Antibody Fv designs against a DUF1573 domain-containing protein

The starting design was an antibody Fv docked against a DUF1573 domain-containing protein from Actinomycetota, shown here as what may be a single domain of it. All structures and changes in binding described below were computational predictions, and none was checked by experiment.

Target sequence: MNVAVQPTWKLDNSGSQAVTLGTPHVQINEGCCPGALTYNGATTLQPDQSTELTFELSMHPGMDGAHDMTLHVPVQYADGTTSVLDLAVTGDFRE

Starting design: VH: EVQLVESGGGLVQPGGSLRLSCAASGFTFSSATMHWVRQAPGKGLEWVASIEVDNDFTYYADSVKGRFTISADTSKNTAYLQMNSLRAEDTAVYYCARTNGKSYKDTYLDYWGQGTLVTVSS VL: DIQMTQSPSSLSASVGDRVTITCRASQSVNYRVAWYQQKPGKAPKLLIYSTSTLQSGVPSRFSGSRSGTDFTLTISSLQPEDFATYYCQQDDVGIWTFGQGTKVEIK

This is the structural model for those sequences.
């Protein structure tokens, strides 16, 4: 029986430029199994706007223990510069 | 059948501009990431730019930042590469290619066009 | 940026030979390496993705593997249609890098 969790982040643009958010890139440090990444809102954010990012994470039987992943969220600013926002996903699952 | 057809290549002088097109068919264009990869005569493959079609997020190789612009038009199922301030080292066959899907495993180019030649010469 | 150092740059082999090509990644950040085949005058063709998964329609004589930051493409029994140039590829958060290529020649 697989167990699914959906960690969710509110991403706020607290800066002075519009930003565009790209599809997060998943780095698996420990554990399994990443699923879908979904923005539940706009991906271009004006100053003070926000969006929501949902990450599906499924667990198979026997996958007890630590899970550790990094989501690398690419960010593009209105002035053409870019950055990467790192989101940590950690958990310890016990049956 | 997935098809990608590049057009718009040609001969251009240094400092000039050229716009490449990649007409796509056989898949849901808005779900893909579209890429340009170039190959100079007798050389290897060099990635140039990518666009996530659904959100217009773009990526560029350092060698082309500020000079090239990738874009996509979902009404025409077409990706574009606007190339400005062209240099001799931009001479290459330009391929368009796609990544289908958004999974963490989808880091590969499963379909490629046949390429269009850009020659930058005085 | 991750660098992909591919070796050898060329090799000569006979039909039936086992051929191995190696890509070394400059850092161990991504295990999702892809391999492409390119014949003269043609676009590249995907062979393997995610290090070891064969693309649909690719013969089973092609395989991929990893040891640390070294990624290997193997052709178990070289066929006449396998004489081509091969490229490895990795990405780092949307920035794509190819190896320099390996030309596989007959004889």

Residues are numbered sequentially along each chain, not by an antibody scheme. At the start, CDR-H2 covered the target's Gly22–Thr23 turn and the strands beside it. Heavy-chain Phe57 lay across target Thr20, Leu21, Gly22 and Pro74 to Gln76. Heavy-chain Glu52 and Lys102 hydrogen-bonded to target Thr23, and heavy-chain Tyr59 to target His25. From CDR-H3, Tyr104 rested against target Val26, Ile28 and Pro34. Light-chain Arg32 bonded to the backbone of target Val26, while light-chain Val93 sat against target His25, His72 and Val84. Each trial was made on, and compared with, the best design so far, called the incumbent.

Trial 1. Heavy-chain Y104S was predicted to boost binding. The tyrosine had leaned on target Val26, Ile28 and Pro34. The serine instead lay against target Leu37, bonding to that strand's backbone through both its own backbone and its hydroxyl. The pose shifted: heavy-chain Asn55 reached target Thr20 and Thr43, and heavy-chain Lys105 reached target Gly35. Heavy-chain Tyr59 let go of target His25 and Pro74, and light-chain Val93 of target Val84. Removing the ring probably let CDR-H3 come close enough to pair with the strand. This variant became the incumbent.

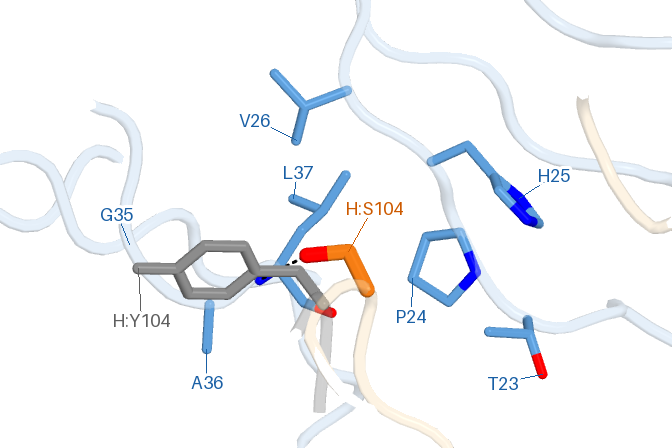
Heavy-chain Y104S near target Val26, Gly35 and Leu37, with the old binder laid onto the new pose, the old side chain gray, the new one orange and the target's residues blue. Only one of the repeated predictions is pictured each time, with dashes for its possible hydrogen bonds; the text counts only contacts that most of the models share.

Trial 2. Heavy-chain N55D/S104A with light-chain S28N was predicted to be severely damaging, and the Fv could no longer be placed reliably. Asn55 in CDR-H2 had bonded to target Thr43 and the Leu21 backbone, and aspartate lacks its amide hydrogen-bond donor. Alanine removed the hydroxyl that Ser104 offered to target Leu37. Ser28 in CDR-L1 had only grazed target Ile28. Lost donors were a plausible cause, but the edits were not separated.

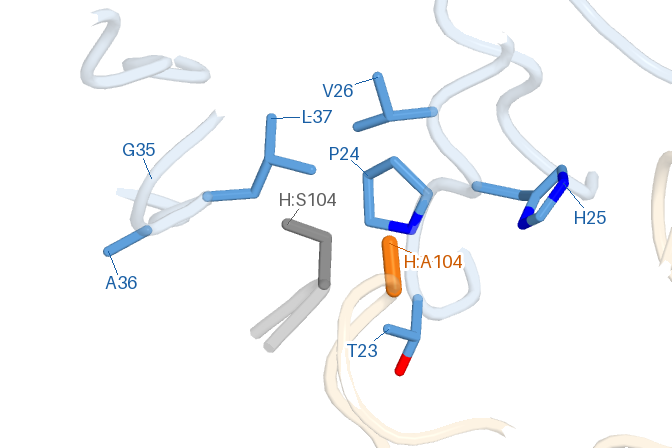
Heavy-chain S104A beside target His25, Val26, Ala36 and Leu37.

Trial 3. Light-chain V93S was predicted to diminish binding sharply. This CDR-L3 valine had nestled against target His25, His72 and Pro74, and with serine no dependable pose emerged. The rings of those residues probably needed a nonpolar partner, which the smaller, polar serine could not supply.

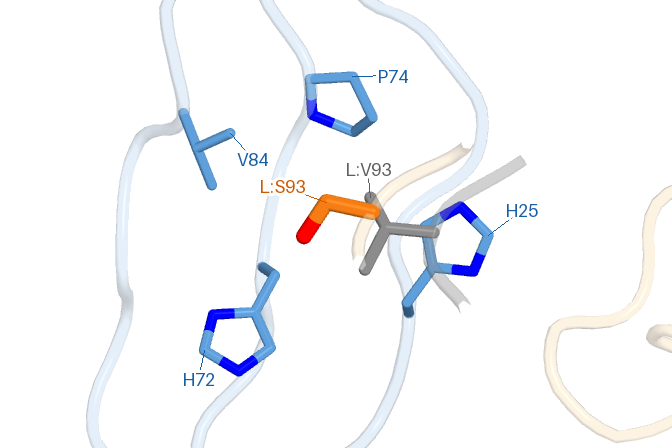
Light-chain V93S among target His25, His72, Pro74 and Val84.

Trial 4. Heavy-chain F57Q was predicted to be advantageous. Glutamine gave up the phenylalanine's contact with target Leu21 and Pro74 to Gln76, stayed against Thr20 and Gly22, and added a hydrogen bond to Thr20. Nearby, heavy-chain Asp54 bonded to target Thr43, Asn55 to that residue's backbone, and the backbone of heavy-chain Thr58 to target Gln76. Light-chain Gly94 lost a backbone bond to target His25. In this background, the new polar contacts along CDR-H2 apparently outweighed the lost aromatic coverage. Gln57 joined Ser104 in the incumbent.

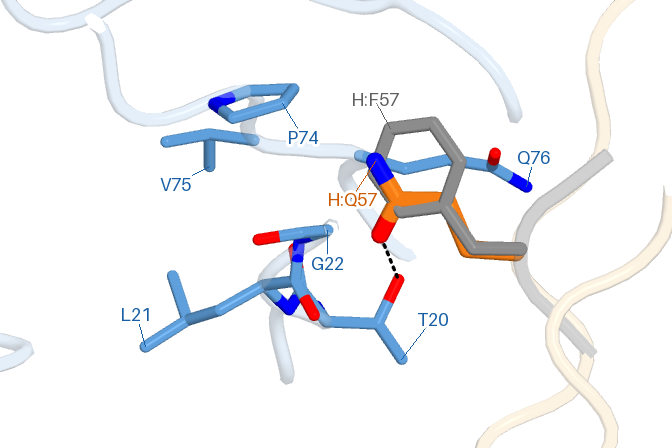
Heavy-chain F57Q over target Thr20, Leu21, Gly22 and Pro74 to Gln76.

Trial 5. Heavy-chain E52N/S103H/K105L was predicted to be strongly deleterious, leaving no trustworthy complex. Glu52 had bonded to both the side chain and the backbone of target Thr23, which the shorter asparagine might not reach. In CDR-H3, Ser103 had fitted against target Thr38, and Lys105 had lain along target Gly35 and Ala36. Added bulk at the first and lost charge at the second could also have contributed.

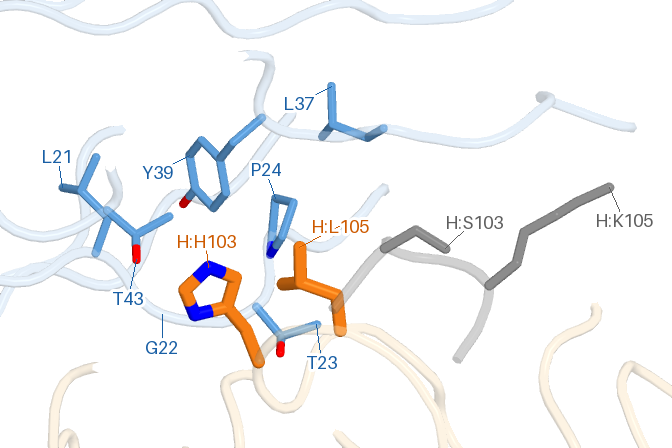
Heavy-chain S103H/K105L near target Thr23, Leu37 and Tyr39, with the variant laid onto the earlier design's pose.

Trial 6. For heavy-chain T58L/S104R with light-chain G94Y, the prediction was a steep loss of binding, with no settled pose. Thr58 had reached target Gln76 through its backbone, and Gly94 had only brushed target His25. Arginine put a long, charged side chain where Ser104 had lain close against target Leu37. Crowding there was plausible, although a tyrosine in place of the flexible glycine might equally have distorted CDR-L3.

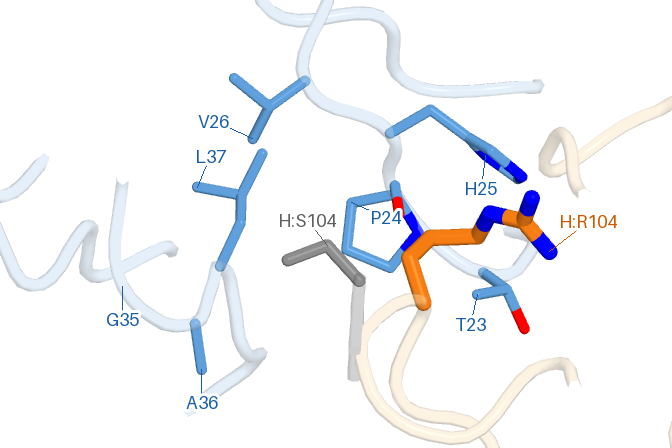
Heavy-chain S104R near target His25, Val26 and Leu37, with the variant laid onto the earlier design's pose.

Trial 7. Heavy-chain D56L was predicted to diminish binding. Asp56 had made only glancing contact with target Gln76, and leucine found no lasting partner. The losses fell on its heavy-chain neighbors: Glu52 sat less closely against target Thr23, Gln57 left target Gly22, and Thr58 lost its backbone bond to target Gln76. That suggested an indirect effect on the shape of CDR-H2 in this background. Asp56 was kept.

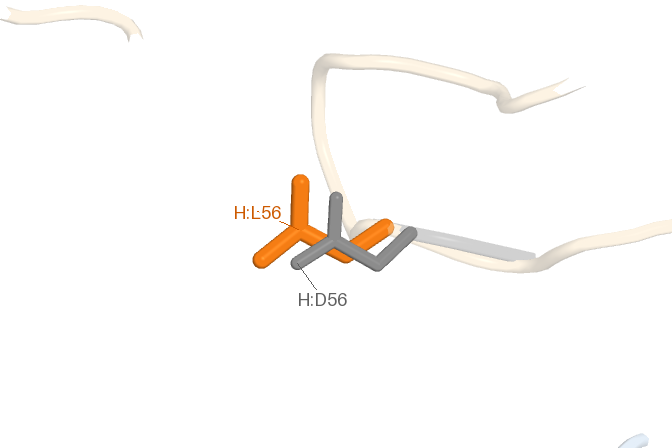
Heavy-chain D56L, with no target residue close enough to be drawn.

Trial 8. Heavy-chain N55G/K102Q with light-chain R32Y was predicted to be highly damaging, and the docking became uncertain. Glycine removed the side chain with which Asn55 engaged target Thr20, Leu21 and Thr43. Lys102 had stretched past target Gly22, Thr23, Tyr39 and Thr43 and bonded to the Leu21 backbone, whereas glutamine is shorter and uncharged. Arg32 in CDR-L1 had bonded to the backbone of target Pro34 and Gly35. Each edit disturbed a hydrogen-bonding residue, so none could be singled out.

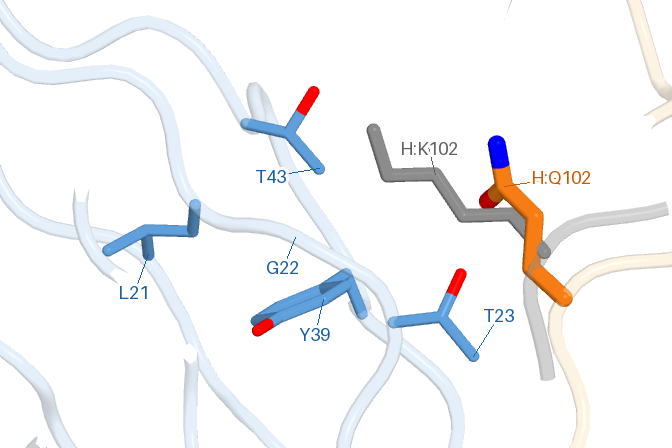
Heavy-chain K102Q among target Leu21, Gly22, Thr23, Tyr39 and Thr43.

Trial 9. A large drop in binding was predicted for heavy-chain K102P, which yielded no credible pose. Proline could neither span the surface between target Thr23 and Tyr39 nor donate a hydrogen bond to the Leu21 backbone, as the lysine had. Its ring may also have bent CDR-H3, so the result probably reflected lost reach, altered loop shape or both.

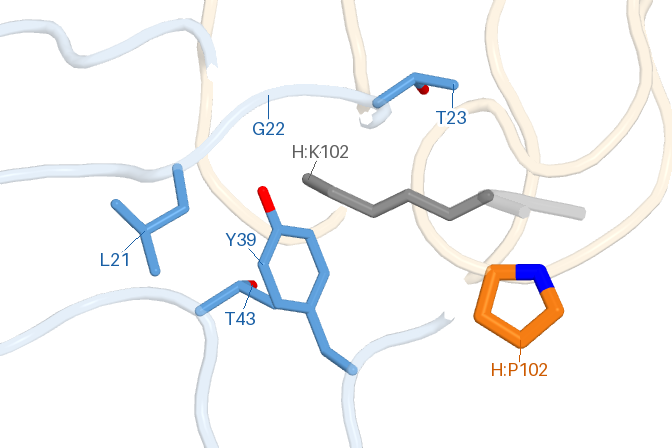
Heavy-chain K102P near target Leu21, Thr23, Tyr39 and Thr43, with the variant laid onto the earlier design's pose.

Trial 10. Heavy-chain S103Y with light-chain V29I/Y31W was predicted to be very deleterious, and no binding mode could be assigned. Ser103 had touched target Thr38. In CDR-L1, Val29 had lain against target Gln27 and paired backbones with target Ile28, which Tyr31 also contacted. All three replacements were larger, so they may have pushed closely fitted loops away from the target.

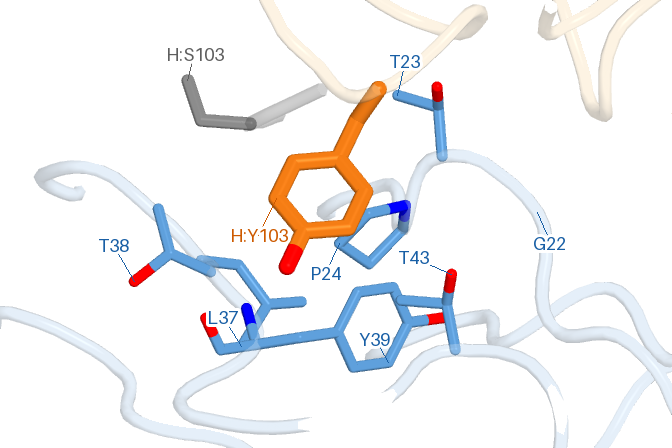
Heavy-chain S103Y near target Leu37, Thr38 and Tyr39, with the variant laid onto the earlier design's pose.

Trial 11. Heavy-chain Q57K/K105L with light-chain Y31W was predicted to diminish binding greatly, again without a reliable pose. Lysine replaced the neutral amide that had bonded to target Thr20, leucine replaced the lysine along target Gly35 and Ala36, and tryptophan enlarged the ring against target Ile28. K105L and Y31W had each appeared in an earlier losing combination, but neither was tried alone.

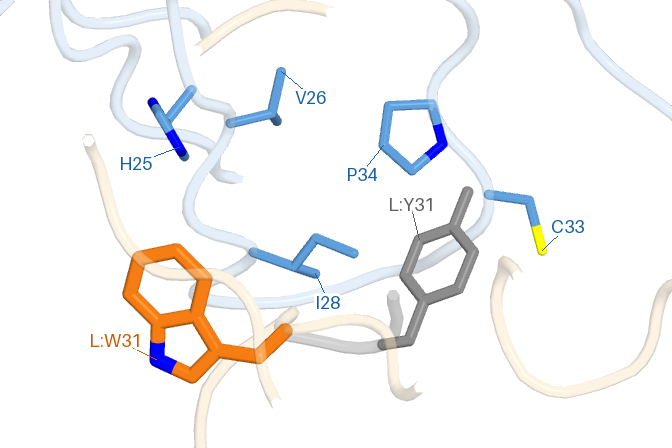
Light-chain Y31W near target Ile28, Cys33 and Pro34, with the variant laid onto the earlier design's pose.

Trial 12. Light-chain V93S, now made on the Gln57 incumbent, was predicted to be severely damaging. Here the valine had contacted target Val84 as well as His25, His72 and Pro74, and the serine variant could not be docked with any certainty. The same result in both backgrounds strengthened the inference that this patch needed nonpolar contact.

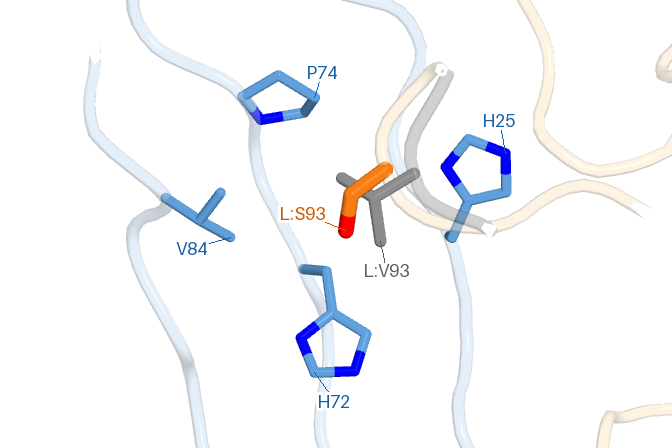
Light-chain V93S facing target His25, His72, Pro74 and Val84.

Trial 13. Heavy-chain S103T/S104D with light-chain D91G was predicted to be strongly deleterious, and the complex was left undefined. Threonine added a branch beside target Thr38. Aspartate placed a negative charge by the backbone of target Leu37, whose carbonyl would suit a hydroxyl donor better. Glycine removed the CDR-L3 carboxylate that had bonded to target His25. Any of these might have been responsible.

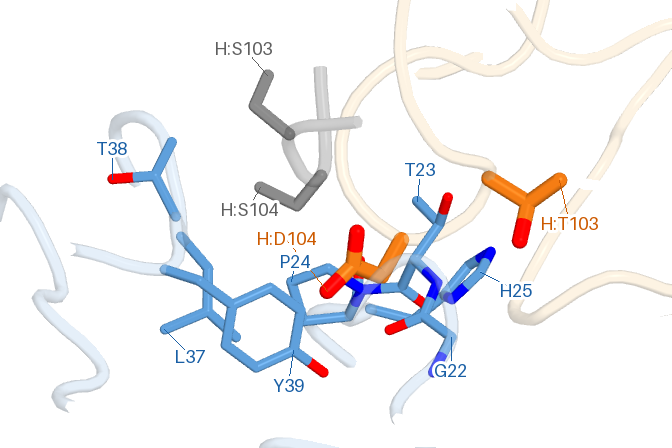
Heavy-chain S103T/S104D near target His25, Leu37 and Thr38, with the variant laid onto the earlier design's pose.

Trial 14. Binding was predicted to fall steeply with heavy-chain N55Y and light-chain V29W/D91S, for which no convincing pose was found. Large rings replaced Asn55, which had fitted among target Thr20, Leu21 and Thr43, and Val29, which had lain by target Gln27 and Ile28. Serine withdrew the charge of Asp91 from target His25. Crowding and lost hydrogen bonds were both possible explanations.

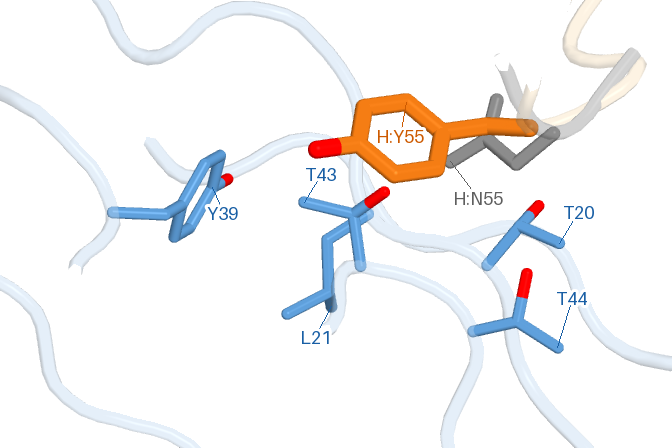
Heavy-chain N55Y near target Thr20, Leu21 and Thr43, with the variant laid onto the earlier design's pose.

Trial 15. Heavy-chain D56L/Q57F with light-chain R32E was predicted to be beneficial. Phe57 gave up the glutamine's bond to target Thr20 but again covered Leu21 and Pro74 to Gln76, while Leu56 only skimmed Gln76. Glu32 had no stable partner, so the arginine's bonds to target Pro34 and Gly35 disappeared. Heavy-chain Lys105 now bonded to the Pro34 backbone, and heavy-chain Ser104 gained contact with target His25. Heavy-chain Thr58 lost its bond to target Gln76, light-chain Val29 its pairing with target Ile28, and light-chain Val93 its contact with target Pro74. D56L alone had been unfavorable and Q57F reversed an earlier gain, so the edits probably depended on one another, though the contacts did not show how. All three were kept.

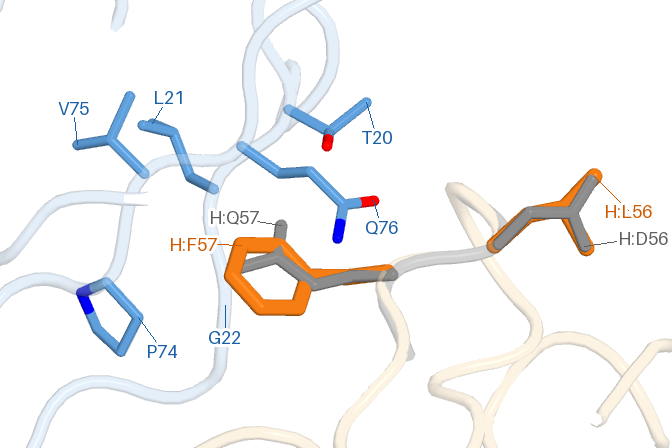
Heavy-chain D56L/Q57F by target Thr20, Leu21, Gly22 and Pro74 to Gln76.

The design from trial 15 was the best overall. It differed from the start by heavy-chain D56L/Y104S and light-chain R32E, was predicted to bind far better, and had a confidently modelled interface.

Final design: VH: EVQLVESGGGLVQPGGSLRLSCAASGFTFSSATMHWVRQAPGKGLEWVASIEVDNLFTYYADSVKGRFTISADTSKNTAYLQMNSLRAEDTAVYYCARTNGKSSKDTYLDYWGQGTLVTVSS VL: DIQMTQSPSSLSASVGDRVTITCRASQSVNYEVAWYQQKPGKAPKLLIYSTSTLQSGVPSRFSGSRSGTDFTLTISSLQPEDFATYYCQQDDVGIWTFGQGTKVEIK

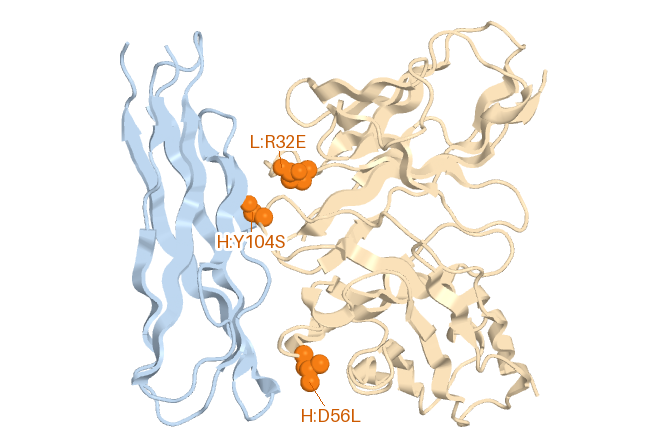
The whole final complex, with the target pale blue, the binder pale orange and the side chains that differ from the start as orange spheres.

The predictions favored a binder that met this target's exposed backbone with closely fitted polar groups. Serine at heavy-chain 104, bonded to target Leu37, was preferred to tyrosine. Single edits also supported a long hydrogen-bond donor at heavy-chain 102, reaching target Leu21, and a nonpolar side chain at light-chain 93, against target His25 and His72. Heavy-chain 57 could use glutamine to bond to target Thr20 or phenylalanine to cover the surface out to Pro74 and Gln76, depending on the surrounding residues.

The final model also used heavy-chain Glu52 at target Thr23, Asp54 and Asn55 at target Thr43, Ser103 at target Thr38, and Lys105 at target Pro34. Light-chain Asp91 held target His25, while light-chain Ser28 and Tyr31 met target Ile28. None of these was edited alone, so their individual importance remained uncertain.

The predictions argued most directly against proline at heavy-chain 102, serine at light-chain 93, and leucine at heavy-chain 56 without its accompanying edits. More tentatively, they disfavored added bulk at heavy-chain 55, 103 and 104 or light-chain 29 and 31, and removing several hydrogen-bonding side chains at once.